User: The target is a bacterial response regulatory domain-containing protein: MGANPRNQELLSAFVQRMGYEAVRADDLDAVDDILDHRLNIKIALVDVTGFDQGVWQRCARLHGQGIPLLVISPKQSAAIRKMSFSHGAQAVLVKPLGMRELADMIHGFMQA
The starting minibinder is: PPPPPKGKILIMMSDGETATDRRYARAFDAVERALRRLGLENNPEARDAALYLLAKAWLSSPDEDEQ

Here is the predicted structure of the unmutated complex.
Amino acid sequence: MGANPRNQELLSAFVQRMGYEAVRADDLDAVDDILDHRLNIKIALVDVTGFDQGVWQRCARLHGQGIPLLVISPKQSAAIRKMSFSHGAQAVLVKPLGMRELADMIHGFMQA
Amino acid sequence: PPPPPKGKILIMMSDGETATDRRYARAFDAVERALRRLGLENNPEARDAALYLLAKAWLSSPDEDEQ
Repeated sequence: MGANPRNQELLSAFVQRMGYEAVRADDLDAVDDILDHRLNIKIALVDVTGFDQGVWQRCARLHGQGIPLLVISPKQSAAIRKMSFSHGAQAVLVKPLGMRELADMIHGFMQA
Repeated sequence: PPPPPKGKILIMMSDGETATDRRYARAFDAVERALRRLGLENNPEARDAALYLLAKAWLSSPDEDEQ
């Protein structure tokens, strides 16, 4: 139903140990608030499962602000891939993610 | 590697549904219990270090649910 705070907290701990600041959005309204306040967001990591179709509007909004979007999916899905790329995602990452590959990807976007 | 740039990473994650996600949710709770038992529940450095190790294991786990 709601966002899983454990998964968000684990991913936050991962990126913080890389030296980056994480901003957590617990729901779609929080994404809107973050974008309205024009925080300096360099990349978004978004899991689209468990949210309603409004998640795609937020993906498009992120893309419209020039924020690269990485969609994280627990499994391969042609539907998720199509919706993600249609709404501006740079990549769809299917778990499990390699640690080095994820870190390299995040670092690359943060340095761009 | 160059120093990390300024800027923030937006994170939005749903609840996990795989057996791997459930296993690491249980491990997350066990880590928090251990921190409390050690008097470290309000030590952000200790908490972040422990959760970072869990995050590495979680992200590196295979797709199979029971690994």
Where do they meet?

Reply: The binder's strand pairs with target strands around V23 and L45, while its helices lie against the target helix carrying L10 and F14. All structures and binding effects here are computed, with none measured in a laboratory.

User: Binder P5 touches target Y20, K8 touches E21 and V23, I9 sits among V15, Y20, I43, L45 and M110, and S60 grazes L97 and M99. Do P5V, K8E, I9M and S60Y together reduce binding?

Reply: Yes, predicted binding falls, with no reliable pose. K8E may repel target E21, but no mutation is tested alone. The starting design remains the incumbent, our best so far.

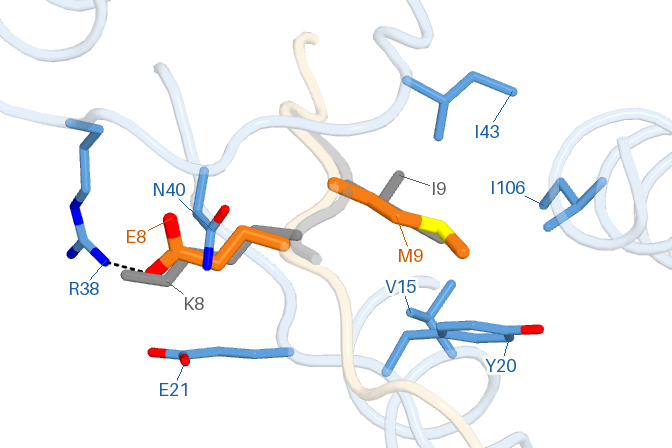
I9M and K8E near target V15, Y20 and E21, with old side chains gray, new ones orange and target residues blue. These views use one predicted model apiece and draw its polar contacts as dashes; the description keeps to bonds found in a majority of the models.

User: Binder Y52 rests against target F14 and R17. Does Y52R make a weaker binder?

Reply: Yes, it is predicted to be weaker, with no dependable placement. Arginine probably sacrifices aromatic packing while bringing positive charge beside target R17.

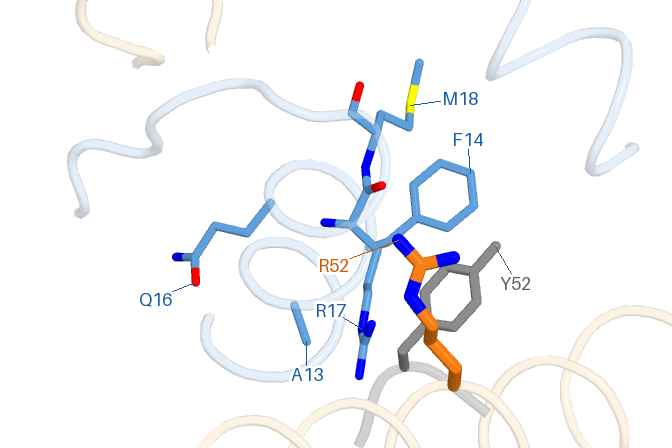
Y52R laid onto the earlier pose, near target F14 and R17.

User: Binder D63 just brushes target K95. Is binding preserved, improved or reduced following D63R?

Reply: Preserved, in the prediction. The arginine finds no lasting partner, suggesting this loop position contributes little. The incumbent stays.

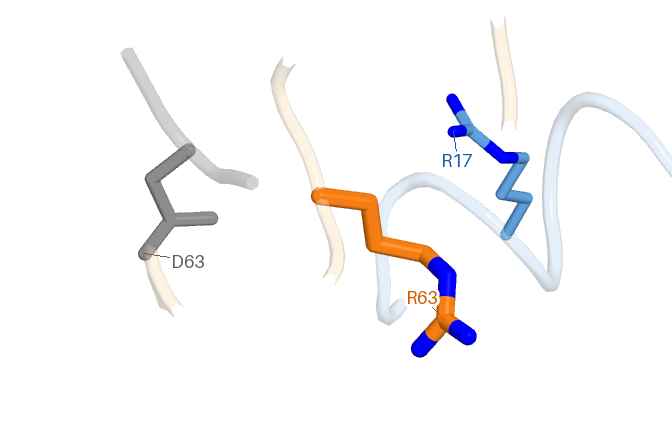
D63R near target R17, with the old binder laid onto the new pose.

User: Binder L10 contacts target I34, I41 and A44, I11 contacts L11 and S12, and S61 skims P96. Do L10G, I11S and S61P reduce binding?

Reply: Yes, they are predicted to, and the candidate has no convincing pose. Stripping neighboring hydrophobic side chains may undermine the strand, though the proline could contribute.

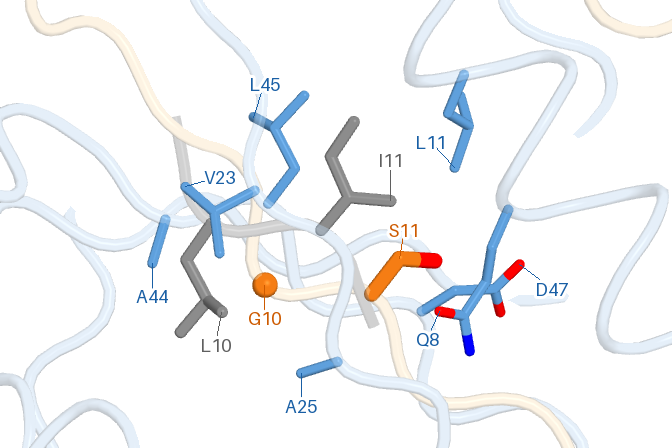
I11S and L10G near target L11, V23 and A44.

User: Binder P4 and P5 touch target Y20, and L10 sits against I34, I41 and A44. Do P4I, P5R and L10A weaken binding?

Reply: Not weaker, just equivalent as modelled, so the incumbent stands. Binder I4 has no stable contact, while R5 hydrogen-bonds to target Q16's backbone. Binder A10 loses target I34 but keeps its backbone pairing with I43 and L45, which may be enough.

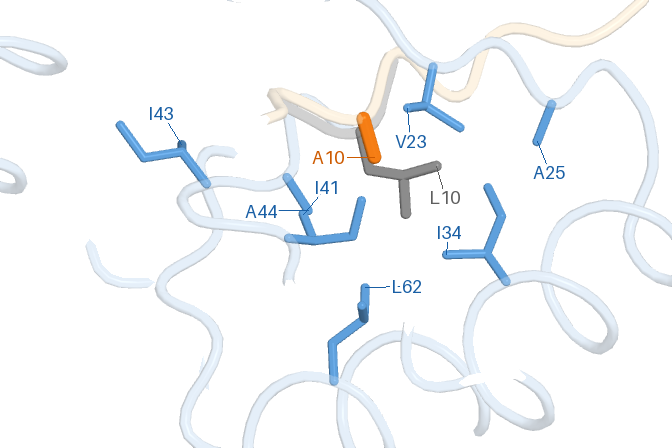
L10A near target I34, I41 and A44.

User: Binder I9 occupies its hydrophobic patch, S14 hydrogen-bonds to target N7, D47 and T49, L51 touches E9 and L10, and L59 meets F14, M99 and L102. How does binding fare after I9K, S14N, L51K and L59F?

Reply: It is predicted to drop, and no clear pose emerges. Lysines in nonpolar surroundings are plausible causes, but the effects cannot be separated.

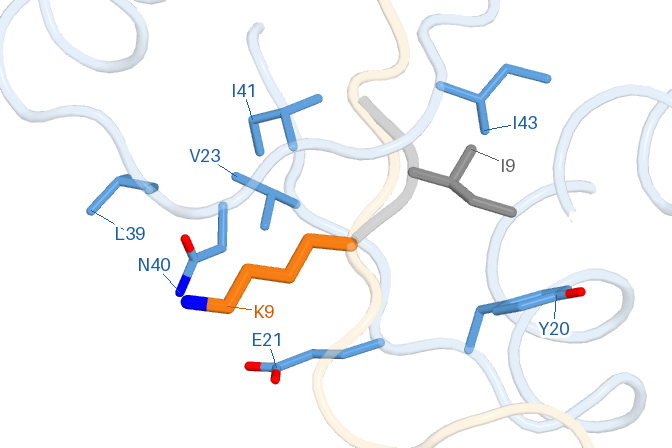
I9K near target Y20, V23 and I43.

User: Binder F28 lies against target R6, E9 and L10. Does F28I reduce binding?

Reply: No, predicted binding holds, and the incumbent is unchanged. Isoleucine loses target E9 but keeps R6 and L10, so an aromatic ring seems unnecessary.

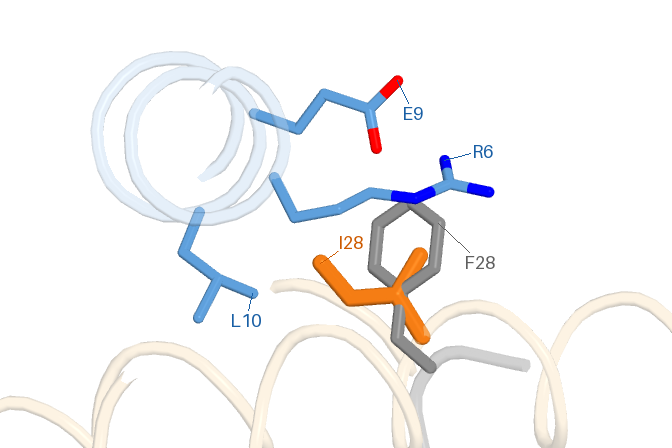
F28I beside target R6, E9 and L10.

User: Binder R47 forms a salt bridge with target E9, while I9 and L59 contact the patches around V15 and F14. Do I9N, R47I and L59T make a weaker binder?

Reply: Yes, weaker by prediction, without a trustworthy pose. Polar replacements may suit those hydrophobic patches poorly, although the salt bridge is removed too.

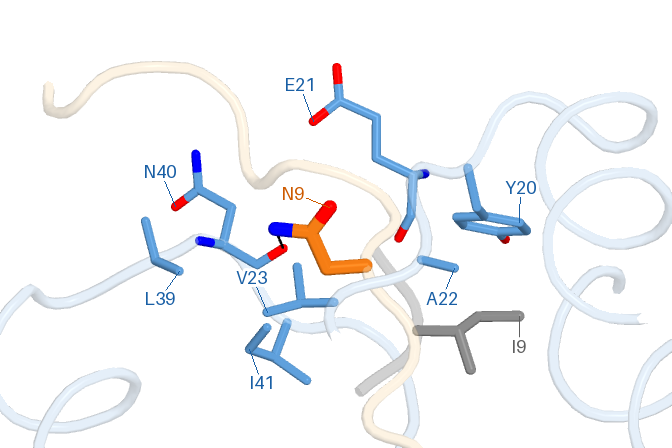
I9N near target Y20, E21 and V23.

User: Binder K8 touches target E21 and V23, D15 hydrogen-bonds to N4's backbone, Y52 contacts F14 and R17, and S60 grazes L97 and M99. Is binding preserved, improved or reduced following K8V, D15K, Y52E and S60E?

Reply: Reduced, in the model, with no settled pose. Replacing Y52 with either charge now accompanies a loss, hinting that its ring matters, but here the other mutations cloud the cause.

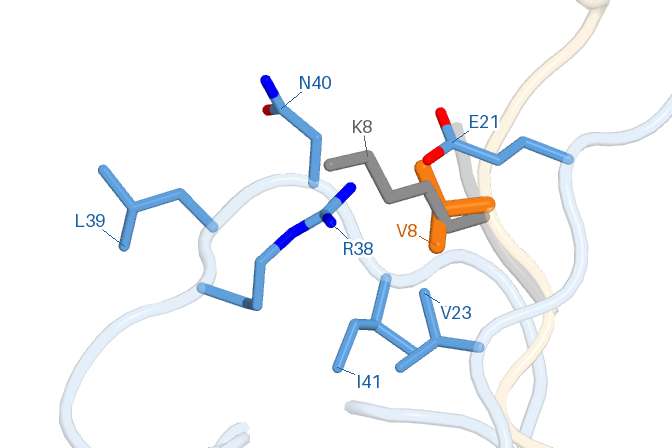
K8V near target E21, V23 and N40.

User: Binder L51, in the second helix, touches target E9 and L10. Does L51P reduce binding?

Reply: Yes, the prediction is weaker, with no reliable placement. Proline probably distorts the helix here while removing leucine's packing.

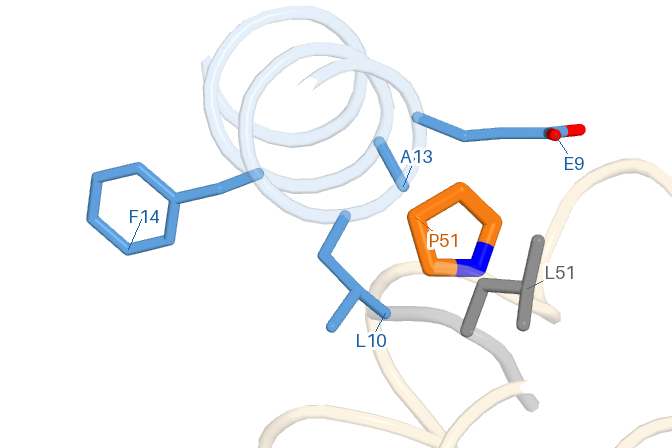
L51P laid onto the earlier pose, near target E9 and L10.

User: Binder M13 ends the strand, among target N7, Q8, L11 and D47. Does M13F weaken binding?

Reply: Not weaker; predicted to be far stronger, in fact. Phenylalanine keeps those neighbors and adds target N4, while binder S14 shifts a backbone hydrogen bond from target N7 to N4. The rigid ring likely fills this space better than flexible methionine. This candidate becomes the incumbent.

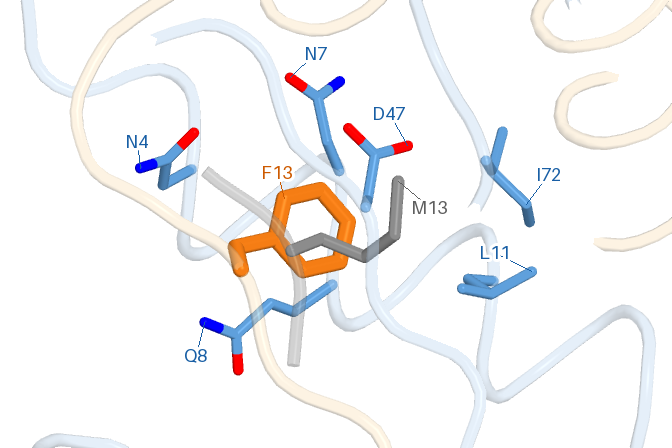
M13F among target N4, N7, Q8, L11 and D47.

User: Binder R47 still pairs with target E9. Is binding preserved, improved or reduced following R47M?

Reply: Preserved, as computed. Methionine makes no persistent contact, so the salt bridge looks dispensable, although a new one between binder E32 and target R6 may compensate. The incumbent keeps R47.

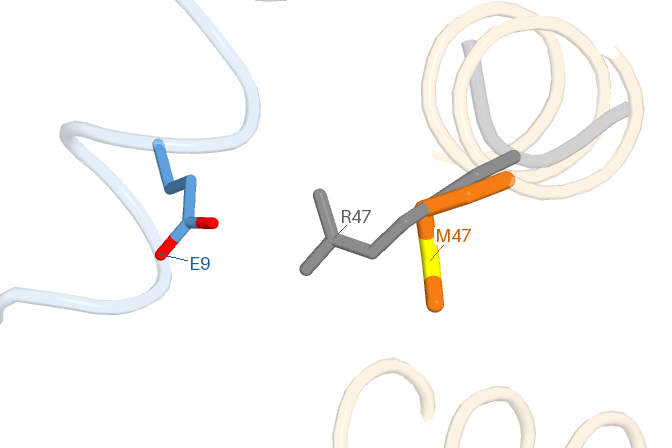
R47M near target E9.

User: Binder S14 now hydrogen-bonds to the backbones of target D47, T49 and G50, and to N4, while S61 and P62 brush P96. Do S14N, S61W and P62I reduce binding?

Reply: Yes, predicted binding falls sharply, leaving no credible pose. Asparagine may crowd serine's hydrogen-bonding niche, but it is never tested alone.

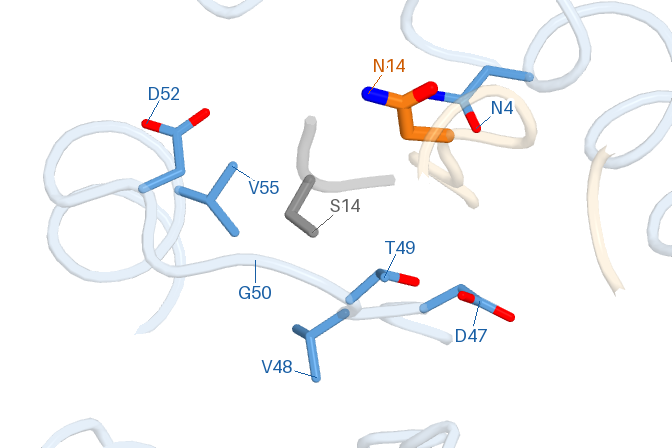
S14N laid onto the earlier pose, near target D47, T49 and G50.

User: Binder K6 hydrogen-bonds through its backbone to target N40, M12 contacts V31, V46 and V55, and P62 grazes P96. Do K6M, M12F and P62S make a weaker binder?

Reply: No, a stronger one is predicted. Binder M6 adds target Y20, F12 trades V55 for R58 and L62, and S62 settles against P96. Extra nonpolar packing may explain the gain, though no single mutation can be credited. All three join the incumbent.

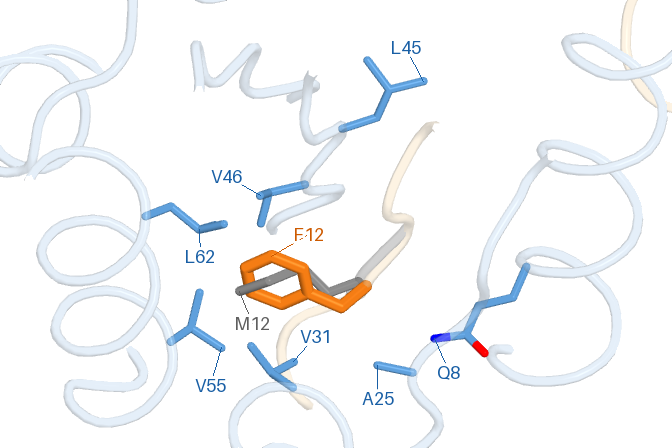
M12F near target V31, V46, V55 and L62.

User: Binder L10 now touches target I41, A44 and L62, Y24 skims N7 and L10, D48 skims R17, and L53 has no regular partner. Is binding preserved, improved or reduced following L10I, Y24F, D48L and L53P?

Reply: Improved, according to the model. Binder I10 exchanges target L62 for V31 and I34, and L48 lies along A13, Q16 and R17. Binder F24 stays marginal and P53 stays out of contact. Isoleucine's preference for strands and leucine's added packing could both help, but neither is isolated. This is the new incumbent.

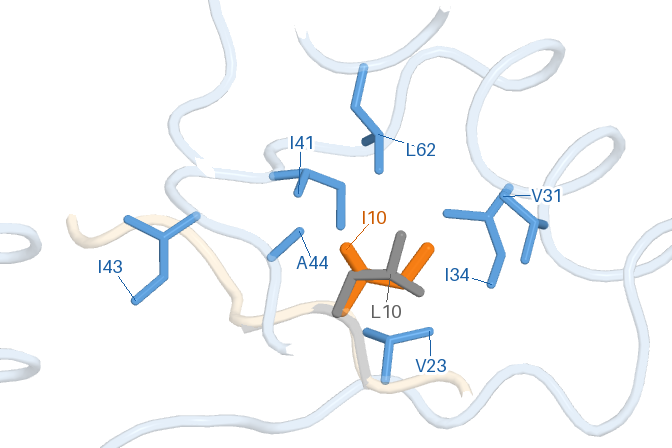
L10I among target V31, I34, I41 and A44.

User: Binder F12 contacts target V31, V46, R58 and L62, and F13 contacts N4, N7, Q8 and D47. Binder L59 meets target L11, F14, L97 and M99, and S60 brushes P96, L97 and M99. Do F12Y, F13Y, L59H and S60N reduce binding?

Reply: Yes, a large loss is predicted, with no dependable pose. Burying tyrosine hydroxyls or a polar histidine could be costly, though which matters is unresolved.

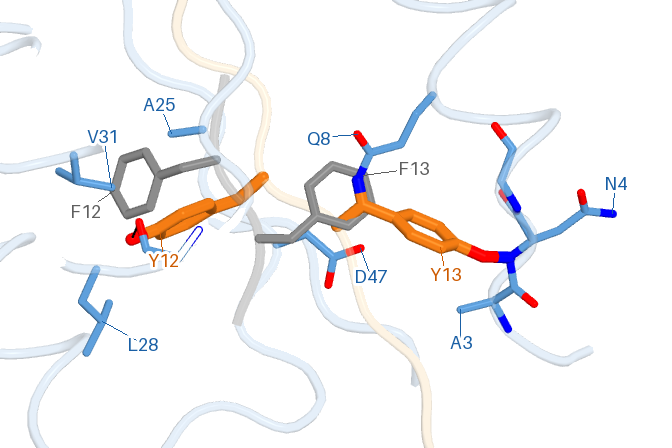
F12Y and F13Y near target N4, Q8, V31 and D47.

User: Which design is best overall?

Reply: The incumbent carrying K6M, L10I, M12F, M13F, Y24F, D48L, L53P and P62S, predicted to bind far better than the start: PPPPPMGKIIIFFSDGETATDRRFARAFDAVERALRRLGLENNPEARLAALYPLAKAWLSSSDEDEQ

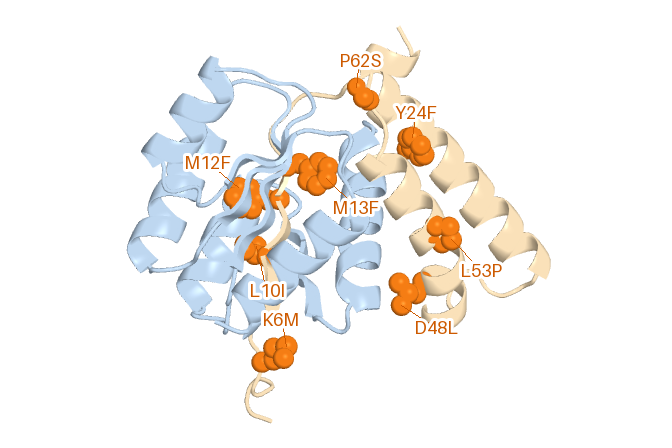
The final complex, with the target pale blue, the binder pale orange and side chains that differ from the start as orange spheres.

User: What does this target want from a binder?

Reply: The predictions favor a strand paired with the target's backbone along E21 to A25 and I43 to D47, with hydrophobic side chains at binder positions 9 to 13. Phenylalanine at 13 has the clearest support, while isoleucine at 10 and phenylalanine at 12 appear only in combined gains. Binder S14 follows with hydrogen bonds into the target's T49 loop.

Against the target helix bearing L10 and F14, they favor the binder's aromatic Y52 and nonpolar L48, L51 and L59. Binder positions 28, 47 and 63 tolerate the substitutions tried.

They argue against arginine at 52 and proline at 51, although the best design accommodates proline at 53, which makes no steady target contact. More tentatively, since the evidence comes from combined mutations, they disfavor asparagine at 14 and more polar side chains at 9, 11, 12, 13 and 59.